# Reading an antibody interface with a phage SaV-like protein

The starting design is an antibody Fv set against a largely helical SaV-like protein from an uncultured Caudovirales phage.

Target sequence: MSFFVKKAEPKEIKIPQRIRNLDRASLLQWFDNSIMSLGASFDKWRYHDGPIGEVDDAIIALNNIWEELQGRVDAHN

Starting Fv: VH: EVQLEQSGAELMKPGASVKISCKATGYTFKNLYIEWIKQRPGHSLEWIGEIEVGSGETYYNEKVKGKVTFTADASSNTAYMQLSSLTSEDSAVYYCARLDYNDDYWGQGTTLTVSS VL: DIELTQSPATLSVTPGDSVSLSCRASQSVFWVLHWYQQKSHESPRLLIKYINQLASGIPSRFSGSGSGTDFTLSINSVETEDFGVYFCQQDFFYPLTFGGGTKLDIK

Modelled complex:
């Protein structure tokens, strides 16, 4: 359950859908990068007056990548 | 290897419409996304939008809403961009590109000149 | 839309000089920042992807660095074939956006 991850609204797509073209290794690297980016943006907001909008953006990216990963697992199962 | 070949230069009058083609050959990717990019003389590159050739799914830059229409023919791996109600602001070189996260592939560009 | 501001607009150098080109984003584009080279009357060519990864066939005198909103393209010992215009581009959010470009001229 992703209570703290904001999904894009049906009419608004913020992340390029070309991420669906990433091979498995590249998609996992994007996932790793999105996790690190979320942590870094959260620390900036919490400790260094960073913008909360950057945290929102990191959450949206992570959710989009996670949905693609889940879709690939479901297709194999 | 992927090659993108665009249709030839166009000389048009204001108010007309034009359709530019982009044919992909050597395509071996899972999905073919074609990006359309505008460059006016002395200006930077402006992303117009993209189309996934197989599904016909499109995304447009809001700035070109109502000006541009993308279509595709999946059987020939050809993407099309139609520009309507042409003005002098539409005079530019238009590129199609496959912007791969590993490599990029660019068409040769199509020069559109709009003059009265 | 994410605005990418490149500086300087023009940089005049002699072959053999080393240079740095700046790209500043109006908000974080995270790790998805690329650099392109465009020579007169040619299509753009990918130079650097993901901030600091050399594209295929690109000489090692090119390098990239930065994070979030501040990015740098460096050319160590400029060669004559390097003159042209350099663009940064972000591909993290729609719409895809390019910087205004930096023209690298011979002095």
């Amino acid at each position: 359950m992703s209570f703290f991850v904001k999904k894009a609204e049906p009419k608004e797509i913020k992340i390029p859908q070309r991420i669906r073209n990433l091979d498995r290794a590249s998609l996992l690297q994007w996932f790793d990068n999105s996790i690190m980016s979320l942590g870094a943006s959260f620390d900036k907001w919490r400790y260094h007056d960073g913008p909360i909008g950057e945290v929102d953006d990191a959450i949206i990216a992570l959710n989009n990548i996670w949905e693609e990963l889940q879709g690939r697992v479901d297709a194999h199962n | 290897e992927v090659q993108l070949e665009q249709s030839g230069a166009e000389l048009m009058k204001p108010g007309a419409s034009v359709k530019i083609s982009c044919k992909a050959t050597g395509y071996t990717f899972k999905n073919l996304y074609i990006e359309w990019i505008k460059q006016r003389p002395g200006h930077s590159l402006e992303w117009i939008g993209e189309i996934e050739v197989g599904s016909g799914e499109t995304y447009y830059n809001e700035k070109v809403k109502g000006k541009v229409t993308f279509t595709a023919d999946a059987s020939s791996n050809t993407a099309y961009m139609q520009l309507s109600s042409l003005t002098s602001e539409d005079s530019a070189v238009y590129y199609c590109a496959r912007l791969d996260y590993n490599d990029d592939y660019w068409g040769q560009g199509t020069t559109l000149t709009v003059s009265s | 839309d994410i605005e990418l501001t490149q500086s300087p607009a023009t940089l005049s150098v002699t072959p053999g000089d080393s240079v740095s080109l700046s790209c500043r984003a109006s908000q974080s584009v995270f790790w998805v920042l690329h650099w392109y080279q465009q020579k007169s009357h040619e299509s753009p060519r990918l130079l650097i992807k993901y901030i600091n990864q050399l594209a295929s066939g690109i000489p090692s005198r090119f390098s990239g660095s930065g994070s979030g909103t501040d990015f740098t393209l460096s050319i160590n010992s400029v060669e004559t074939e390097d003159f042209g215009v350099y663009f940064c581009q972000q591909d993290f959010f729609y719409p895809l956006t390019f910087g205004g470009g930096t023209k690298l001229d011979i002095k």

HC and LC mark the antibody's heavy and light chains, each numbered sequentially, and residues without either label belong to the target. All structures and binding outcomes here are predicted by computation, and none is measured.

The heavy chain sits over target Q17 to L22, where R18 forms salt bridges with HC E35, HC E50 and LC D91. The light chain lays aromatic side chains against target K14, I15, W30 and the helical surface from E54 to A61. Each variant is compared with the baseline, the best design so far.

## The light-chain loops

The modeled complex suggests that LC F93Y leaves binding about unchanged. This CDR-L3 phenylalanine rests against target K14, I15 and D57. Tyrosine lies against K11, I13 and D57 and hydrogen-bonds to the last, but neighboring LC Y94 loses its backbone bond to K14. Gains and losses may cancel, and the baseline keeps phenylalanine.

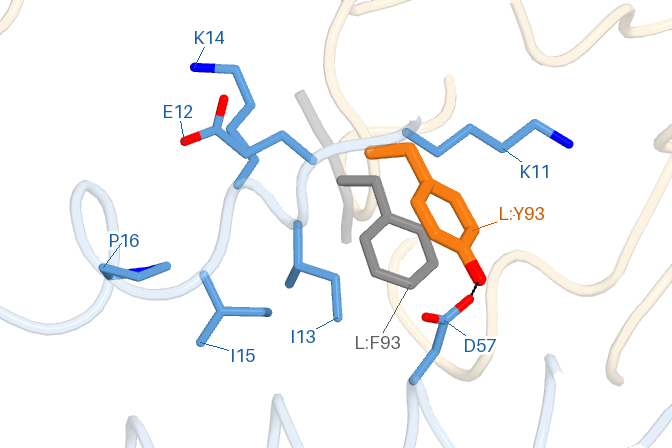
LC F93Y near target K11, I13, K14, I15 and D57, with the old side chain gray, the new one orange and target residues blue. Only one of the repeated predictions is pictured each time, with dashes for its possible hydrogen bonds; the text counts only contacts that most of the models share.

If LC V32Y is tested, it should come out far behind the baseline. The CDR-L1 valine touches target W30, whereas the tyrosine variant has no reliable placement. A large ring probably crowds a space suited to a compact side chain.

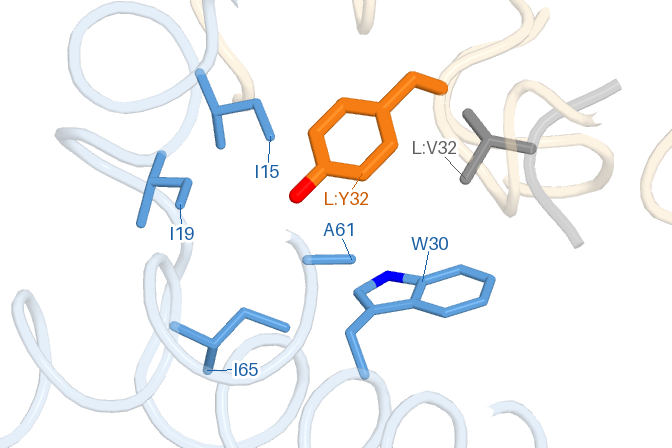
LC V32Y with target I15, I19, W30, A61 and I65.

For LC W31L, the predicted verdict is a much weaker binder. The CDR-L1 tryptophan spreads across target W30, N33 and S34, and with leucine the docking becomes uncertain. Leucine is hydrophobic too, but likely cannot replace the broad, flat indole.

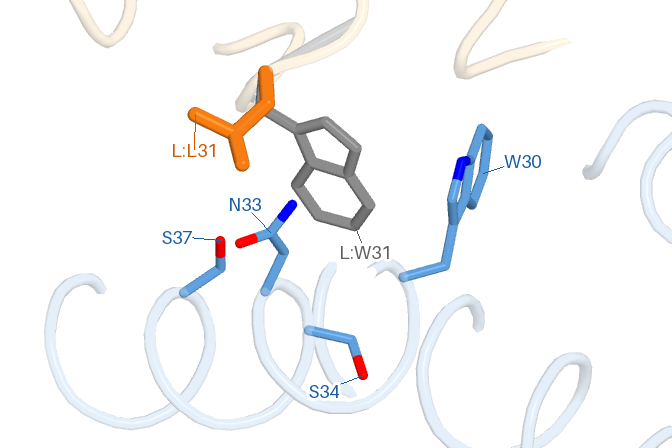
LC W31L laid onto the earlier design's pose, with target W30, N33, S34 and S37.

Modeling suggests that LC Y94W loosens binding. The CDR-L3 tyrosine lies along target K14, I15 and P16, pairs backbones with K14 and hydrogen-bonds to the Q17 backbone. Tryptophan only grazes F4, and HC Y33 loses contact with R18. The larger ring seems unable to take tyrosine's place.

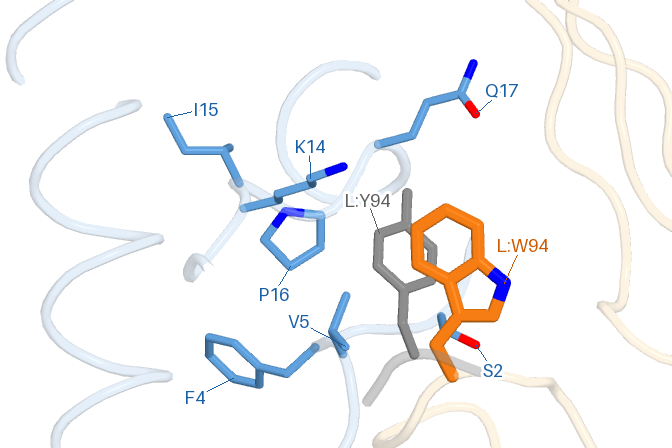
LC Y94W with target F4 and K14 through Q17.

In a test, LC F92P should fall well behind the baseline. This CDR-L3 ring nestles against target I15 and A61, and the proline variant finds no convincing arrangement. Proline removes the ring and constrains the backbone, and either could be responsible.

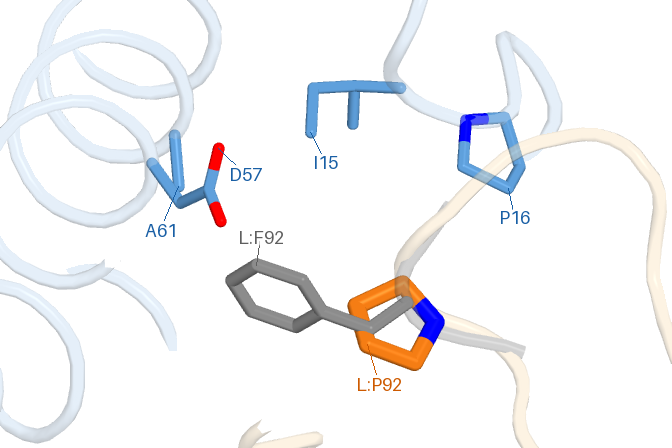
LC F92P laid onto the earlier design's pose, with target I15, P16, D57 and A61.

The computed verdict on LC F93D is a badly impaired binder. No dependable complex emerges to replace the ring's contacts with target K14, I15 and D57. Aspartate offers little nonpolar surface and may repel D57, while the tolerated tyrosine is aromatic and uncharged.

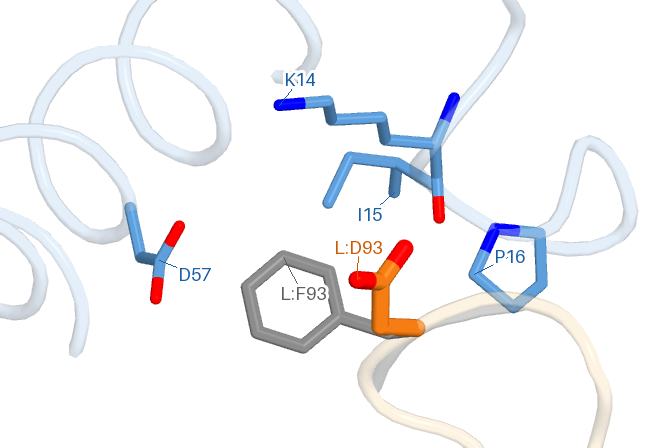
LC F93D laid onto the earlier design's pose, with target K14, I15, P16 and D57.

The model indicates that LC Y94G weakens binding sharply. Its placement is unresolved, but glycine removes the side chain that covers target K14 to P16 and makes the loop more flexible. With the tryptophan result, this suggests a need for a closely fitting side chain.

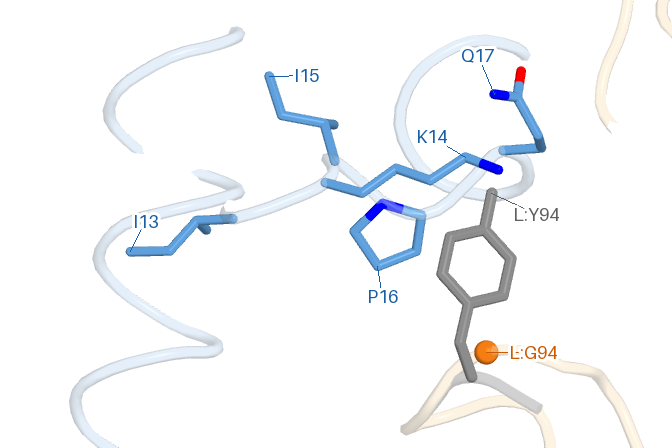
LC Y94G with target I13 through Q17.

## CDR-H3, between R18 and W30

HC Y101R is expected to trail the baseline by a wide margin. The tyrosine lies against target R18, L22 and W30. Arginine keeps L22, reaches S26 and forms a salt bridge with D23, but gives up R18 and W30, while LC V32 also loses W30. The new charge pair apparently cannot pay for the lost packing.

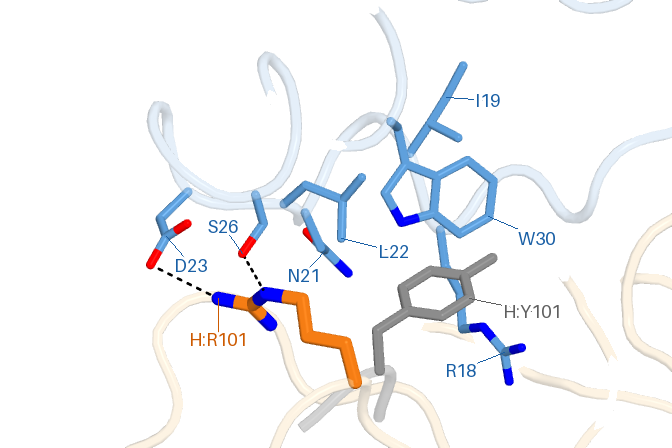
HC Y101R with target R18, L22, D23, S26 and W30.

HC Y101A earns a predicted verdict of much weaker binding. Alanine retains only target L22, the antibody shifts, and HC Y33 parts from R18 and N21. Both replacements suggest that the ring spanning R18 and W30 supports this binding arrangement.

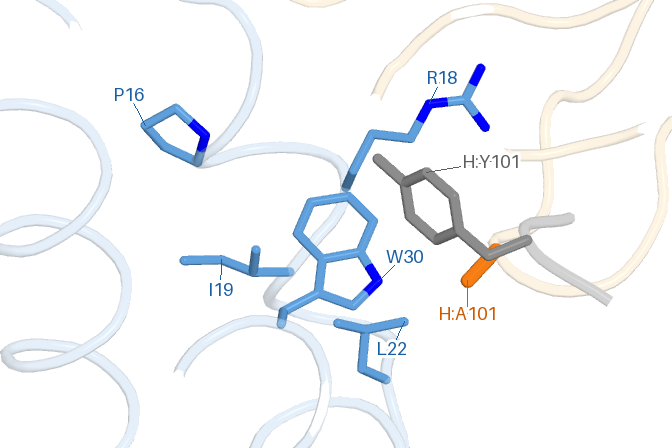
HC Y101A with target R18, L22 and W30.

## The light chain along the E54 to A61 helix

The prediction for LC S28Y is a large loss of binding. The small CDR-L1 serine sits against target E54, and the tyrosine variant cannot be positioned with confidence. There may be too little room for a ring.

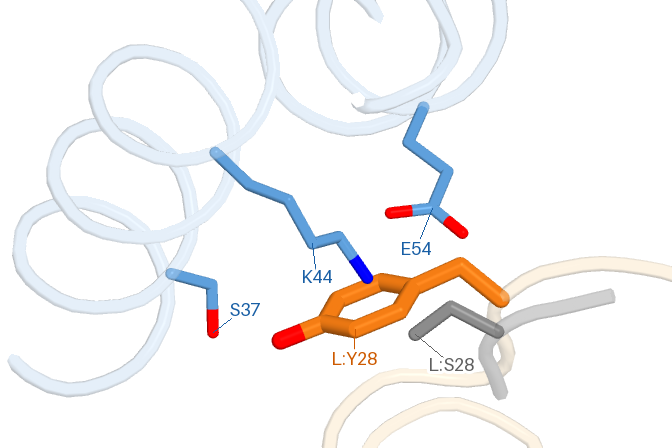
LC S28Y with target S37, K44 and E54.

Put to the test, LC S28Q should finish far below the baseline. Glutamine could in principle hydrogen-bond to target E54, yet no trustworthy complex forms. Both replacements are larger than serine, so size or loop shape may matter more than polarity.

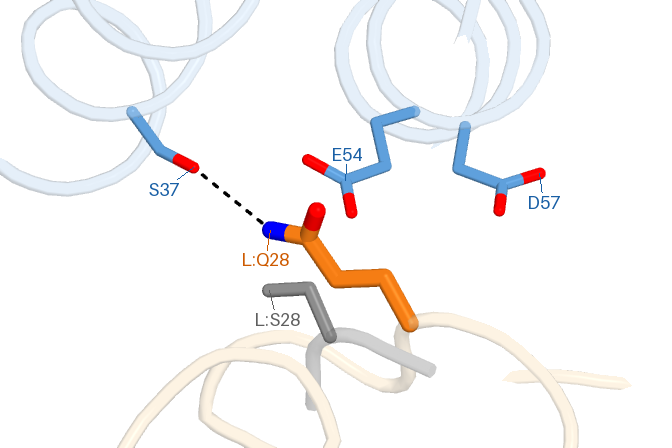
LC S28Q with target S37, E54 and D57.

For LC F92Y, the modeled verdict is strongly impaired binding. Adding just a hydroxyl to the ring beside target I15 and A61 leaves the docking in doubt. Burying a polar group there is plausibly costly. Together with proline, this points to a snug site for a nonpolar ring.

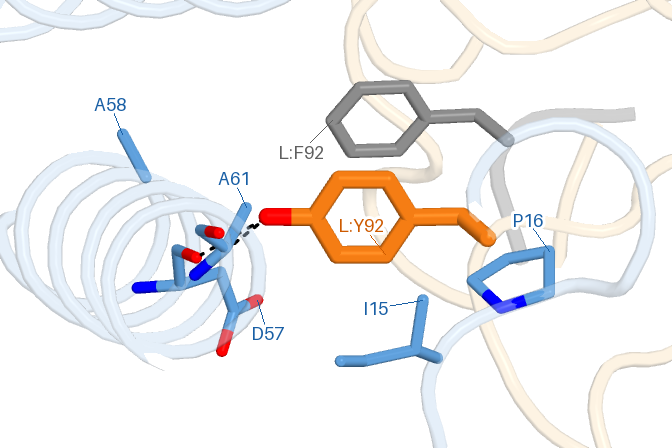
LC F92Y with target I15, D57, A58 and A61.

## CDR-H1 and CDR-H2, over Q17 to N21

The modeled complex suggests that HC Y33F tightens binding. In CDR-H1, phenylalanine keeps the tyrosine's contacts with target Q17, R18 and N21. HC E52 gains a salt bridge with R20, and HC Y101 reaches I19. The hydroxyl has no evident hydrogen bond to the target, so removing it may let the surfaces settle closer. This variant becomes the baseline.

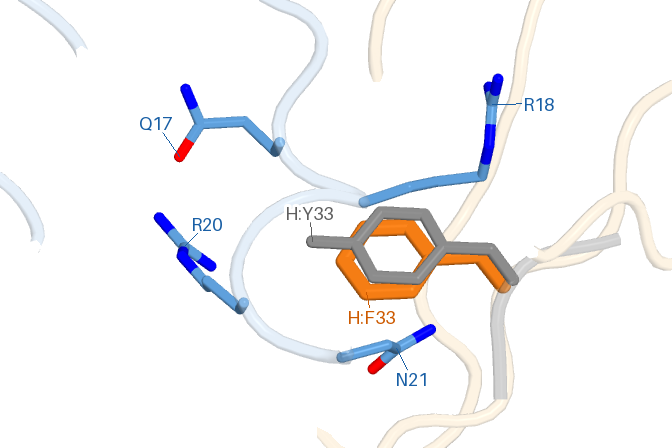
HC Y33F with target Q17, R18, R20 and N21.

If tested, HC Y59M should come out level with the new baseline. The CDR-H2 tyrosine leans on target Q17, while methionine makes no persistent contact. That interaction seems to contribute little in this arrangement, and the tyrosine stays.

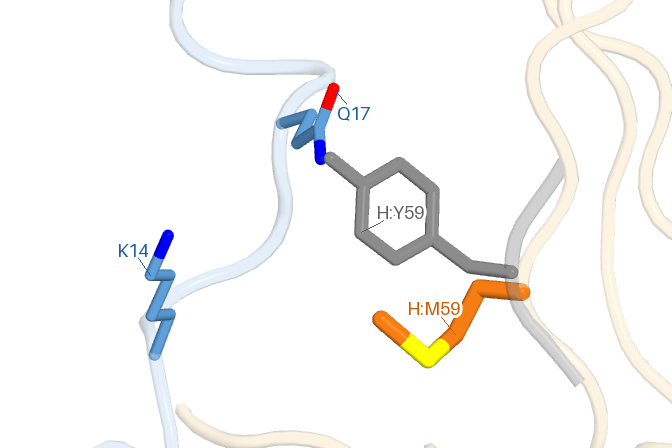
HC Y59M with target K14 and Q17.

## The light chain at W30 and the K11 to K14 loop

With HC F33 in place, the predicted verdict on LC V32Y is a far poorer binder. The valine's contact with target W30 again gives way to an uncertain complex, consistent with crowding that the heavy-chain mutation does not relieve.

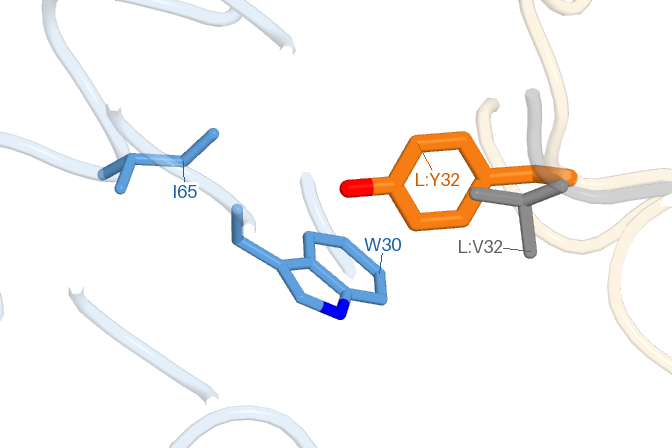
LC V32Y laid onto the earlier design's pose, with target W30 and I65.

Modeling suggests that LC Y50A strengthens binding. The CDR-L2 tyrosine both contacts and hydrogen-bonds to target W30, which alanine merely brushes. The antibody shifts: HC E35 and HC E50 form salt bridges with K14, and HC Y59 hydrogen-bonds to E12, while HC F33 leaves R18 and N21. Removing the ring probably allows a better overall fit. The mutation joins HC Y33F in the baseline.

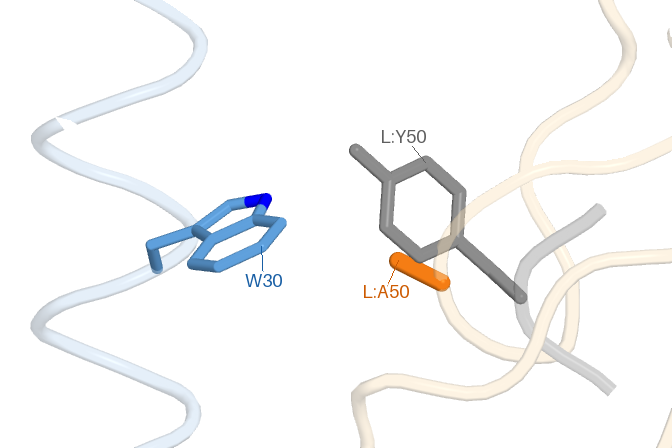
LC Y50A with target W30.

Tested on this double mutant, LC V32Y should land far behind the baseline. Here tyrosine does find a place, touching target I19 as well as the valine's partner W30, and hydrogen-bonding to N33. But the antibody moves again, and despite a new salt bridge from HC D104 to R18, HC E35 and HC E50 lose K14. The ring seems to fit only by disturbing the wider interface.

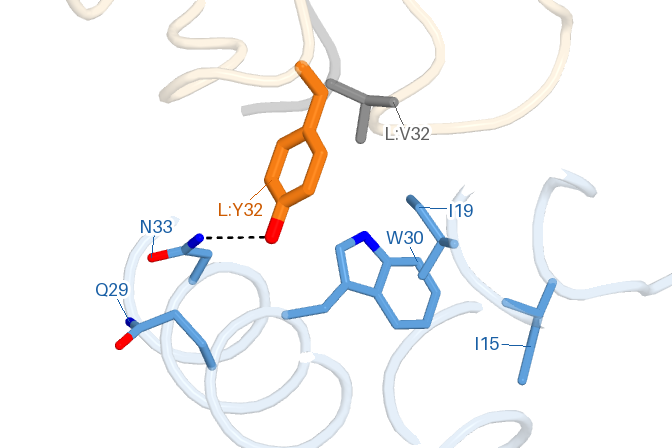
LC V32Y with target I15, I19, W30 and N33.

The computed verdict on LC Y94F is greatly weakened binding. In the current baseline, the tyrosine lies along target E12, I13 and K14 and pairs backbones with E12. Phenylalanine only skims I13, K14 and Q17, while HC D100 and LC Q27 lose hydrogen bonds to N21 and K11, respectively. The contacts do not explain why the hydroxyl matters, since the bond to E12 uses the backbone.

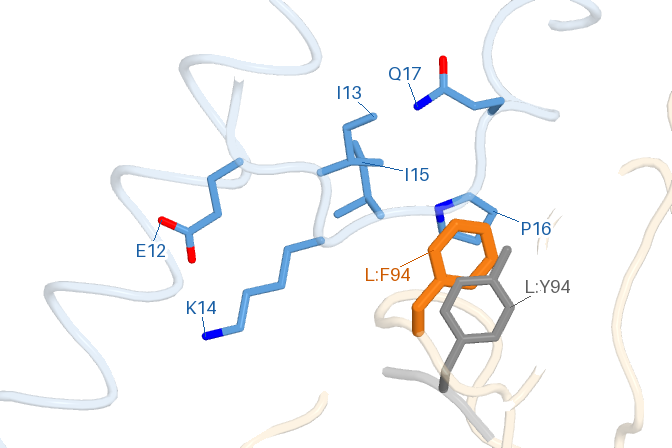
LC Y94F with target E12 through Q17.

## What the target wants

The best design carries HC Y33F and LC Y50A. It is predicted to bind far better than the start, with a confidently modeled interface.

Final Fv: VH: EVQLEQSGAELMKPGASVKISCKATGYTFKNLFIEWIKQRPGHSLEWIGEIEVGSGETYYNEKVKGKVTFTADASSNTAYMQLSSLTSEDSAVYYCARLDYNDDYWGQGTTLTVSS VL: DIELTQSPATLSVTPGDSVSLSCRASQSVFWVLHWYQQKSHESPRLLIKAINQLASGIPSRFSGSGSGTDFTLSINSVETEDFGVYFCQQDFFYPLTFGGGTKLDIK

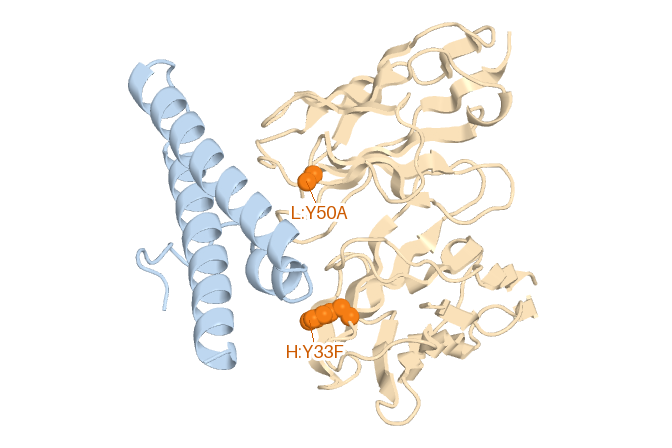
The final complex, with the target pale blue, the binder pale orange and the side chains that differ from the start as orange spheres.

The predictions favor aromatic side chains at the core: tryptophan at LC 31 across target W30 to S37, phenylalanine at LC 92 against I15 and A61, phenylalanine or tyrosine at LC 93 near D57, and tyrosine at LC 94 along E12 to K14. They also favor phenylalanine at HC 33 and tyrosine at HC 101, although the latter is varied only before the shift that leaves it against N21.

Acidic partners meet the target's positive charges in the final model, with HC E35 and HC E50 at K14, HC E52 at R20 and LC D91 at R18. Their individual contributions are untested.

Small side chains are favored at LC 28 beside E54, and at LC 32 and LC 50 near W30. The predictions argue against added bulk at LC 28 or LC 32, a hydroxyl or proline at LC 92, a negative charge at LC 93, and trading away the core rings. A new hydrogen bond or salt bridge is no sure gain, so judge each mutation by what happens across the whole interface.